Reading edits to a minibinder against a FecR domain protein

The target is a FecR protein domain-containing protein from unclassified Acidobacteriota.

Target sequence: MTSIQPATVPSAAVLSTWQSHTWDNGISLTQVSALDRVFVRTRNSLYEIIVSSPASGDVLVRGGEFFPEFTSARVAGATLGGSFLKLRSIHVGFRLELSLGQSFVLTSPVERIDVATDVSVSG

Starting design, an 87-residue minibinder: SFDLDKNLDMQIEILKESADKRLSRGYNVPLLKEVPIGKKVLSFILTIDKKIKDPKKLEKIYQKQRKKMKKVMKKELAKQAKEEGLN

A model of the two together, with the target as the first chain:
């Protein structure tokens, strides 16, 4: 019996584990349409994200204590809290990093992602 | 139709913007970018030592990255074109 090992889980300190990780539980913002809504449930909060520009990662985000009202931000990507970052993506098991000009917000780990297409304005 | 050079320019701009922000915060740069090419998703890594501050050195790193990515993407596009032609 071959044991299931966690070798496919990336390490914040080992770059090669990021290359070998299966990135199938999340989304890339470049794969969603403008004005799609992305609901990101983290351990601590629920974030509602309206994708303004999929190519640049520009969004309006509301939720948690960081964003009491919709705020312009940029999705930097998925991270484990160190320097490593998977760009323009949101993944379960990772923290979401958002850029706000010179500052940034790092969420608690993402637990669930739901994408809703705006059916009333979908072209 | 797919324009490889236009796509590469976009990917490099995304990498460059994120790398510049991390360097300005005093961090090293290890970035992972996934690039969809047809049925496949290619993964690319960019690393930059935080001590590199010279804009000319940084531009050289970005151009080297572009060349590396272009080579891999061209190979994948040619592979996919061959597979379609065989069926």
């Amino acid at each position: 019996m071959t044991s299931i090992q966690p070798a496919t889980v990336p390490s914040a300190a080992v770059l090669s584990t990021w290359q070998s990780h299966t990135w199938d539980n999340g989304i890339s913002l470049t794969q969603v349409s403008a004005l799609d809504r992305v609901f990101v449930r983290t351990r601590n909060s629920l974030y509602e994200i309206i994708v303004s520009s999929p190519a640049s990662g520009d969004v309006l985000v509301r939720g948690g204590e960081f964003f009491p009202e919709f705020t312009s931000a940029r999705v930097a990507g998925a991270t484990l809290g160190g320097s490593f970052l998977k760009l323009r993506s949101i993944h379960v098991g990772f923290r979401l990093e958002l850029s706000l000009g010179q500052s940034f917000v790092l969420t608690s780990p993402v637990e669930r992602i739901d994408v809703a297409t705006d059916v009333s304005v979908s072209g | 139709s797919f324009d490889l050079d236009k796509n590469l320019d976009m990917q490099i701009e995304i990498l460059k913007e994120s790398a510049d922000k991390r360097l300005s915060r005093g961090y090293n740069v290890p970035l992972l970018k996934e690039v969809p090419i047809g049925k496949k998703v290619l993964s690319f890594i960019l690393t930059i030592d935080k001590k590199i501050k010279d804009p000319k050195k940084l531009e050289k790193i970005y151009q080297k990255q572009r060349k590396k990515m272009k080579k891999v993407m061209k190979k994948e596009l040619a592979k996919q074109a061959k597979e379609e032609g065989l069926n």

Every structure and outcome here is a model's prediction, and none has been checked by experiment.

Q: The first mutant changes K to E at position 21, in the binder's first helix, where lysine only grazes target S99 and G101. Would you predict a stronger or weaker binder?

A: Neither; predicted binding is comparable. The pose shifts, with E21 against target L85 and L87 and forming a salt bridge to R88, but the new arrangement brings no clear advantage. The starting design stays.

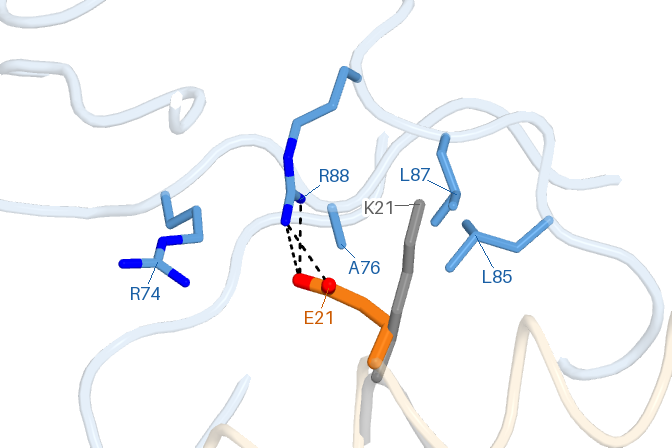
K to E at position 21 near target L85, L87 and R88, with the old binder laid onto the new pose (old side chain gray, new orange, target blue). Only one of the repeated predictions is pictured each time, with dashes for its possible hydrogen bonds; a bond that most other predictions lack is treated as absent in the text.

Q: Binder E34, in the first strand, lies against target K86 and forms a salt bridge with it. Could E to S at position 34 boost predicted affinity?

A: No, it likely reduces binding, and the model finds no reliable pose. Serine is short and neutral, so losing the charge pair is a plausible cause.

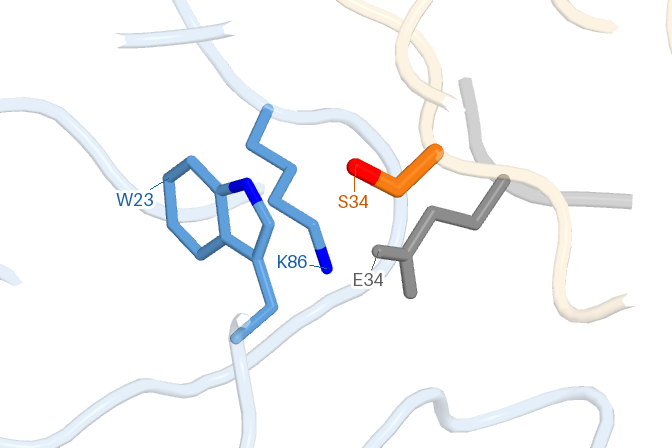
E to S at position 34, with target W23 and K86.

Q: In the first helix, binder E17 forms salt bridges with target R74 and R88, while S18 skims L87 and R88. Suppose someone swapped in E to N at position 17 and S to W at position 18. Would that be a predicted upgrade?

A: No, a predicted downgrade, with the placement uncertain. Asparagine gives up the charge and tryptophan may crowd the surface, but their effects cannot be separated.

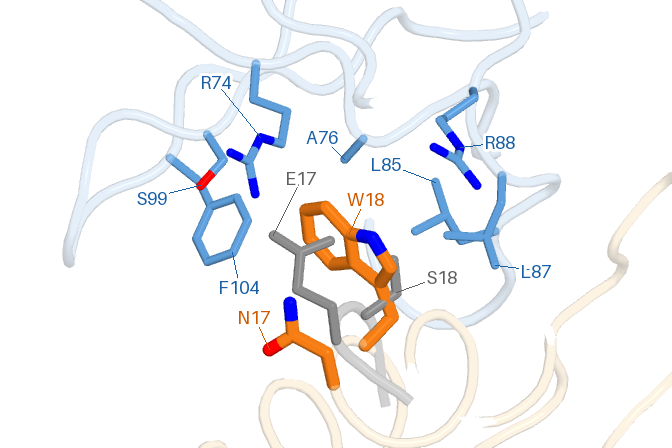
E to N at position 17 and S to W at position 18, near target R74, L87 and R88.

Q: Binder L32, in the first strand, rests on target W23 and K86, and its backbone hydrogen bonds to L85 and L87. If the binder carried L to I at position 32, would modelled binding get stronger?

A: No, it is predicted to weaken, and no dependable pose emerges. Isoleucine branches closer to the backbone, which may suit this spot poorly.

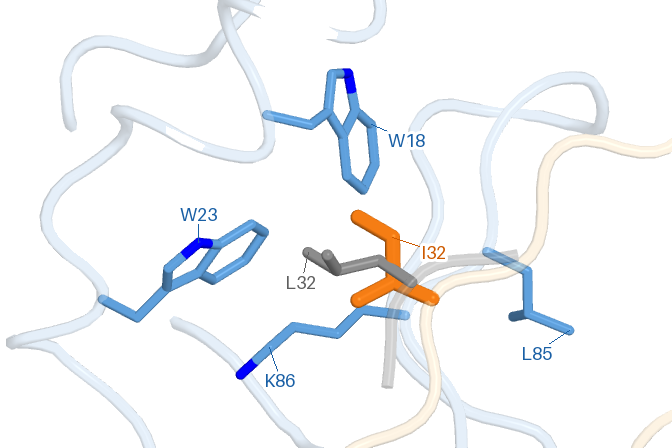
L to I at position 32, with target W18, W23, L85 and K86.

Q: Neither binder V72, in the second helix, nor binder L86, in a loop, keeps contact with the target. Is predicted binding worse after V to A at position 72 and L to K at position 86?

A: Yes, it is predicted to be worse, with no settled pose. The contacts do not explain this; the binder's own fold may be affected.

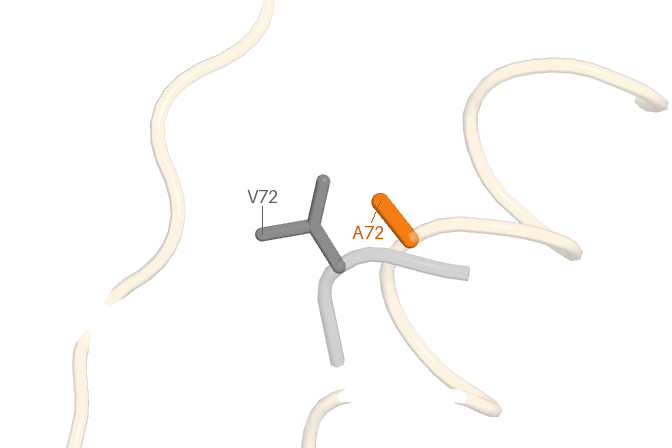
V to A at position 72, with no target residue close enough to draw.

Q: Binder I14, in the first helix, leans on target R88. If I to F at position 14 were made, would you expect a stronger or weaker binder?

A: Weaker, by prediction, and the model cannot place it confidently. The rigid ring may be too bulky beside R88.

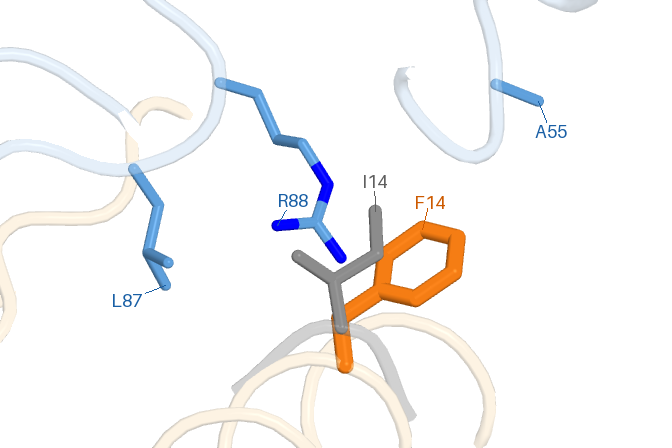
I to F at position 14, with target A55, L87 and R88.

Q: Binder L32 touches target W23 and K86 while pairing its backbone with L85 and L87. Could L to Y at position 32 boost predicted affinity?

A: Yes, it likely boosts binding greatly. Y32 keeps those contacts, reaches target L15 and W18, and hydrogen bonds to the W18 backbone. The ring probably fills space between the target's helix and strand that leucine leaves open. Elsewhere, binder R25 trades its salt bridge with target E97 for contacts with G101 and Q102. This becomes the best design so far.

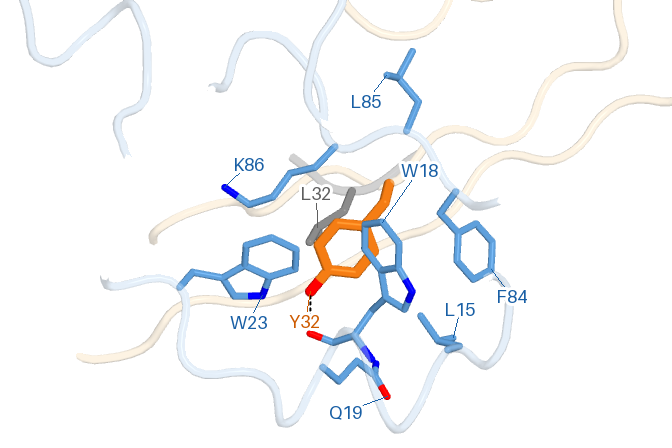
L to Y at position 32, with target L15, W18, W23 and K86.

Q: Binder Y32 sits among target L15, W18, W23 and K86, and binder S43, in the second strand, hydrogen bonds to target Q19. Suppose someone swapped in Y to L at position 32 and S to P at position 43. Would that be a predicted upgrade?

A: No, a large predicted downgrade, without a trustworthy pose. Undoing the tyrosine could account for this alone, though proline also removes a hydroxyl and may distort the strand.

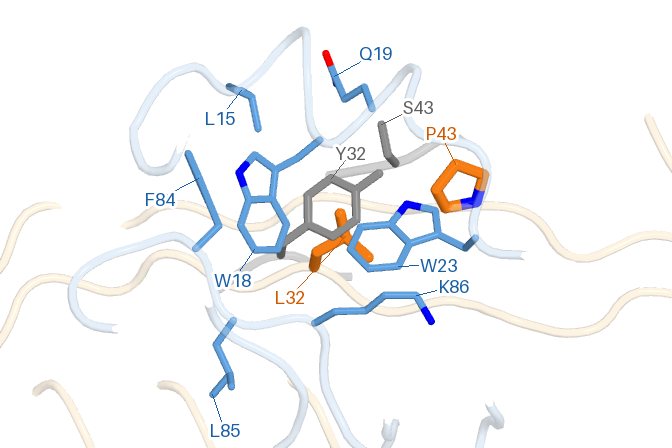
Y to L at position 32 and S to P at position 43, near target W18, Q19 and W23.

Q: The binder's own L15, in the first helix, lightly touches target L87. If the binder carried L to Y at position 15, would modelled binding get stronger?

A: No, it is predicted to weaken sharply, and the pose is uncertain. So light a contact explains little; tyrosine may disturb how the helix sits against the rest of the binder.

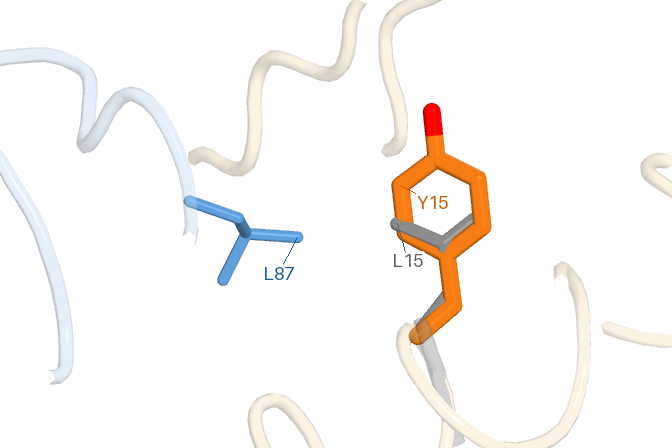
L to Y at position 15, with target L87.

Q: Binder E34 now hydrogen bonds to target W23, lies against W23 and K86, and keeps its salt bridge with K86. Is predicted binding worse after E to Y at position 34 than in the best design so far?

A: Yes, the prediction is far worse, with no reliable placement. An aromatic ring apparently cannot stand in for the carboxylate.

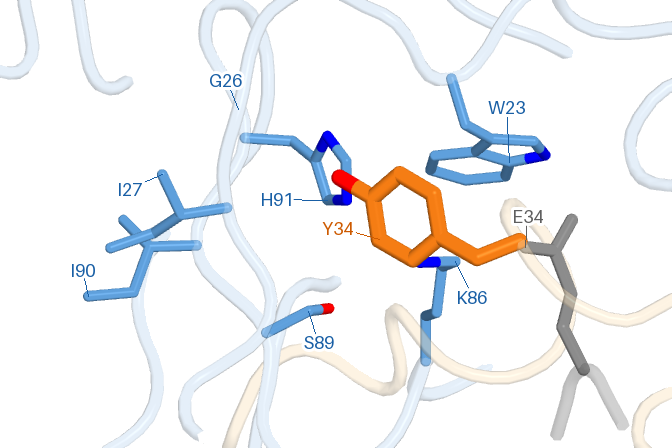
E to Y at position 34 near target W23 and K86, with the mutant laid onto the earlier design's pose.

Q: Binder R22, in the first helix, pairs with target E97 and touches F104, while Y32 nestles by target W18 and W23. If R to Q at position 22 and Y to P at position 32 were made, would you expect a stronger or weaker binder?

A: Much weaker, by prediction, with no convincing pose. Glutamine loses the charge, and proline lacks both the aromatic ring and the backbone NH used in strand pairing. Either could be responsible.

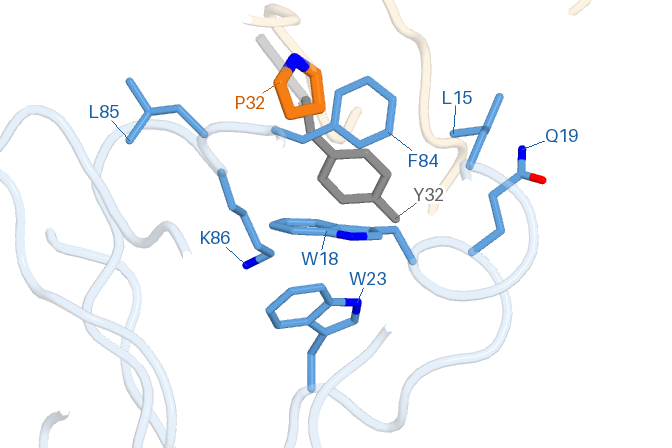
Y to P at position 32 near target W18, W23 and L85, with the mutant laid onto the earlier design's pose.

Q: Binder E34 makes polar contacts with target W23 and K86. Could E to L at position 34 boost predicted affinity?

A: No, it likely reduces binding greatly, and the pose is again unresolved. Serine, tyrosine and leucine differ in size but are all neutral, which suggests the negative charge matters.

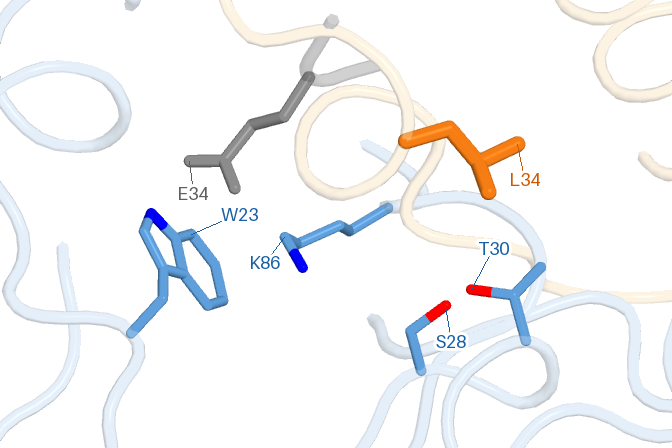
E to L at position 34 near target W23 and K86, with the mutant laid onto the earlier design's pose.

Q: Binder P30, in the first strand, touches target F84 and pairs its backbone with L85. Suppose someone swapped in P to N at position 30. Would that be a predicted upgrade?

A: Yes, a predicted upgrade. N30 keeps those contacts and adds hydrogen bonds to target S83, including one between backbones. Asparagine has the backbone NH that proline lacks, which probably lets the strand pairing extend. Binder R25 also regains target E97. This mutant, with Y32 and N30, becomes the best design so far.

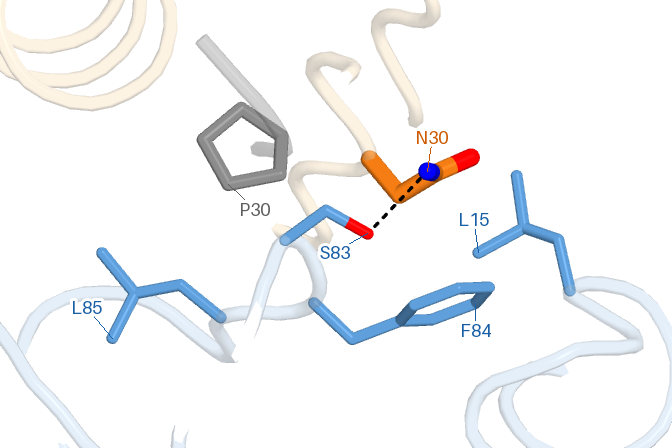
P to N at position 30, with target S83, F84 and L85.

Q: Binder E17 forms salt bridges with target R74 and R88, and binder E34 with K86. If the binder carried E to K at position 17 and E to D at position 34, would modelled binding get stronger?

A: No, it is predicted to weaken. D34 retains the salt bridge but no longer lies against K86, and K17 has no lasting target contact. Putting lysine near arginines is a plausible cause, though the shorter acid may contribute.

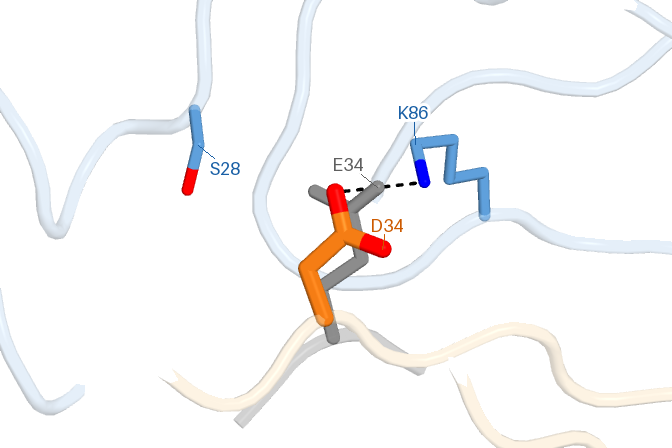
E to D at position 34, with target S28 and K86.

Q: Binder V29, in the first strand, brushes target S83, and binder I45, in the second, rests on target L15 and Q19. Is predicted binding worse after V to Y at position 29 and I to E at position 45?

A: Yes, it is predicted to be far worse. Y29 still only brushes S83, E45 hardly reaches target L15 and W18, and binder N30 loses a hydrogen bond to S83. A charge beside the hydrophobic target helix may be costly, but neither edit is tested alone.

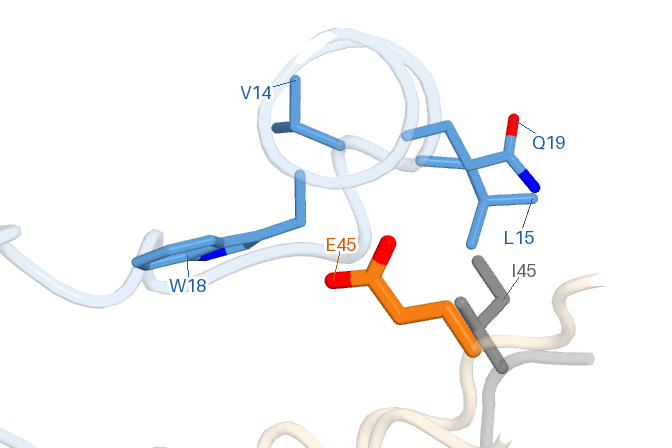
I to E at position 45, with target L15, W18 and Q19.

Q: Binder K21 grazes target S99 and G101, and binder K33, in the first strand, lies on target L87. If K to R at position 21 and K to H at position 33 were made, would you expect a stronger or weaker binder?

A: Stronger, by prediction. R21 forms a salt bridge with target E97, hydrogen bonds to S99 and lies against F104, while H33 stays on L87. Binder M10 and Q11 gain contacts, though binder E17 loses R88 and R25 loses E97. Arginine's broad charged tip plausibly suits this patch, but the credit belongs to the pair. Both edits join the best design so far.

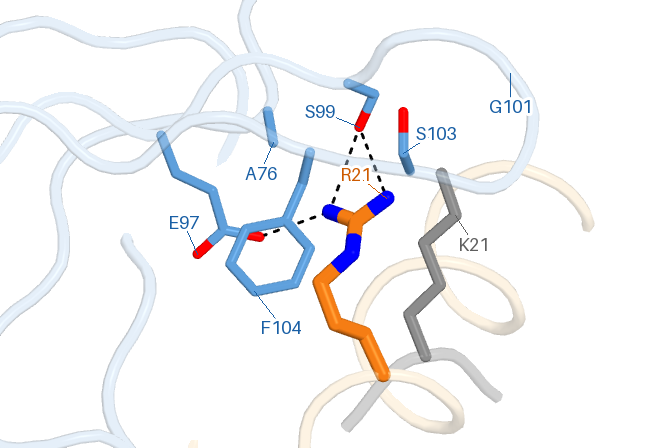
K to R at position 21, with target E97, S99 and F104.

Q: Binder S18 skims target A76 and L85, and binder V35, in the first strand, skims R88. Could S to E at position 18 and V to S at position 35 boost predicted affinity?

A: No, they likely reduce binding. E18 contacts target A76, L85 and L87 and hydrogen bonds to S99, but it sits near the negative E97. S35 drifts out of contact, and binder Q11 loses target R88. Repulsion may outweigh the added contacts, although the edits are not separated.

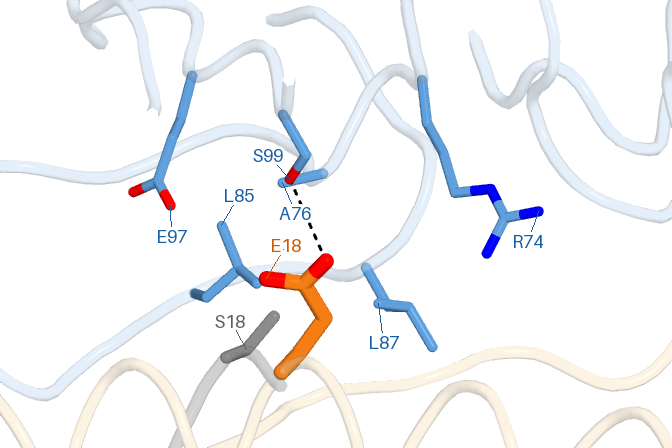
S to E at position 18, with target A76, L85, E97 and S99.

The best design overall carries L to Y at position 32, P to N at position 30, K to R at position 21 and K to H at position 33. It is predicted to bind far better than the start, with a confidently modelled interface.

Final design: SFDLDKNLDMQIEILKESADRRLSRGYNVNLYHEVPIGKKVLSFILTIDKKIKDPKKLEKIYQKQRKKMKKVMKKELAKQAKEEGLN

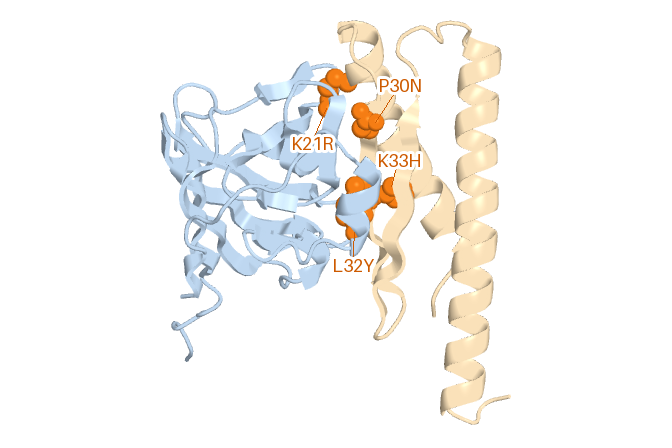
The final complex, with the target pale blue, the binder pale orange and side chains that differ from the start as orange spheres.

The predictions favor a binder strand that pairs with target S83, L85 and L87, with asparagine over proline at binder position 30 and tyrosine at position 32 beside target W18 and W23. They also favor glutamate at position 34, although the final model shows its backbone bonding to target R88 in place of the K86 salt bridge. On the binder's first helix, the preferred design has glutamate at 17 facing target R74 and arginines at 21 and 22 facing E97. Aliphatic side chains at binder positions 14, 15, 31 and 45 supply further contact.

The predictions argue against aromatic rings at binder positions 14 and 15, isoleucine at 32 and neutral replacements at 34. Less certainly, since these come from paired edits, they discourage proline at 32 or 43, larger side chains at 18, loss of the acid at 17 and a charge at 45.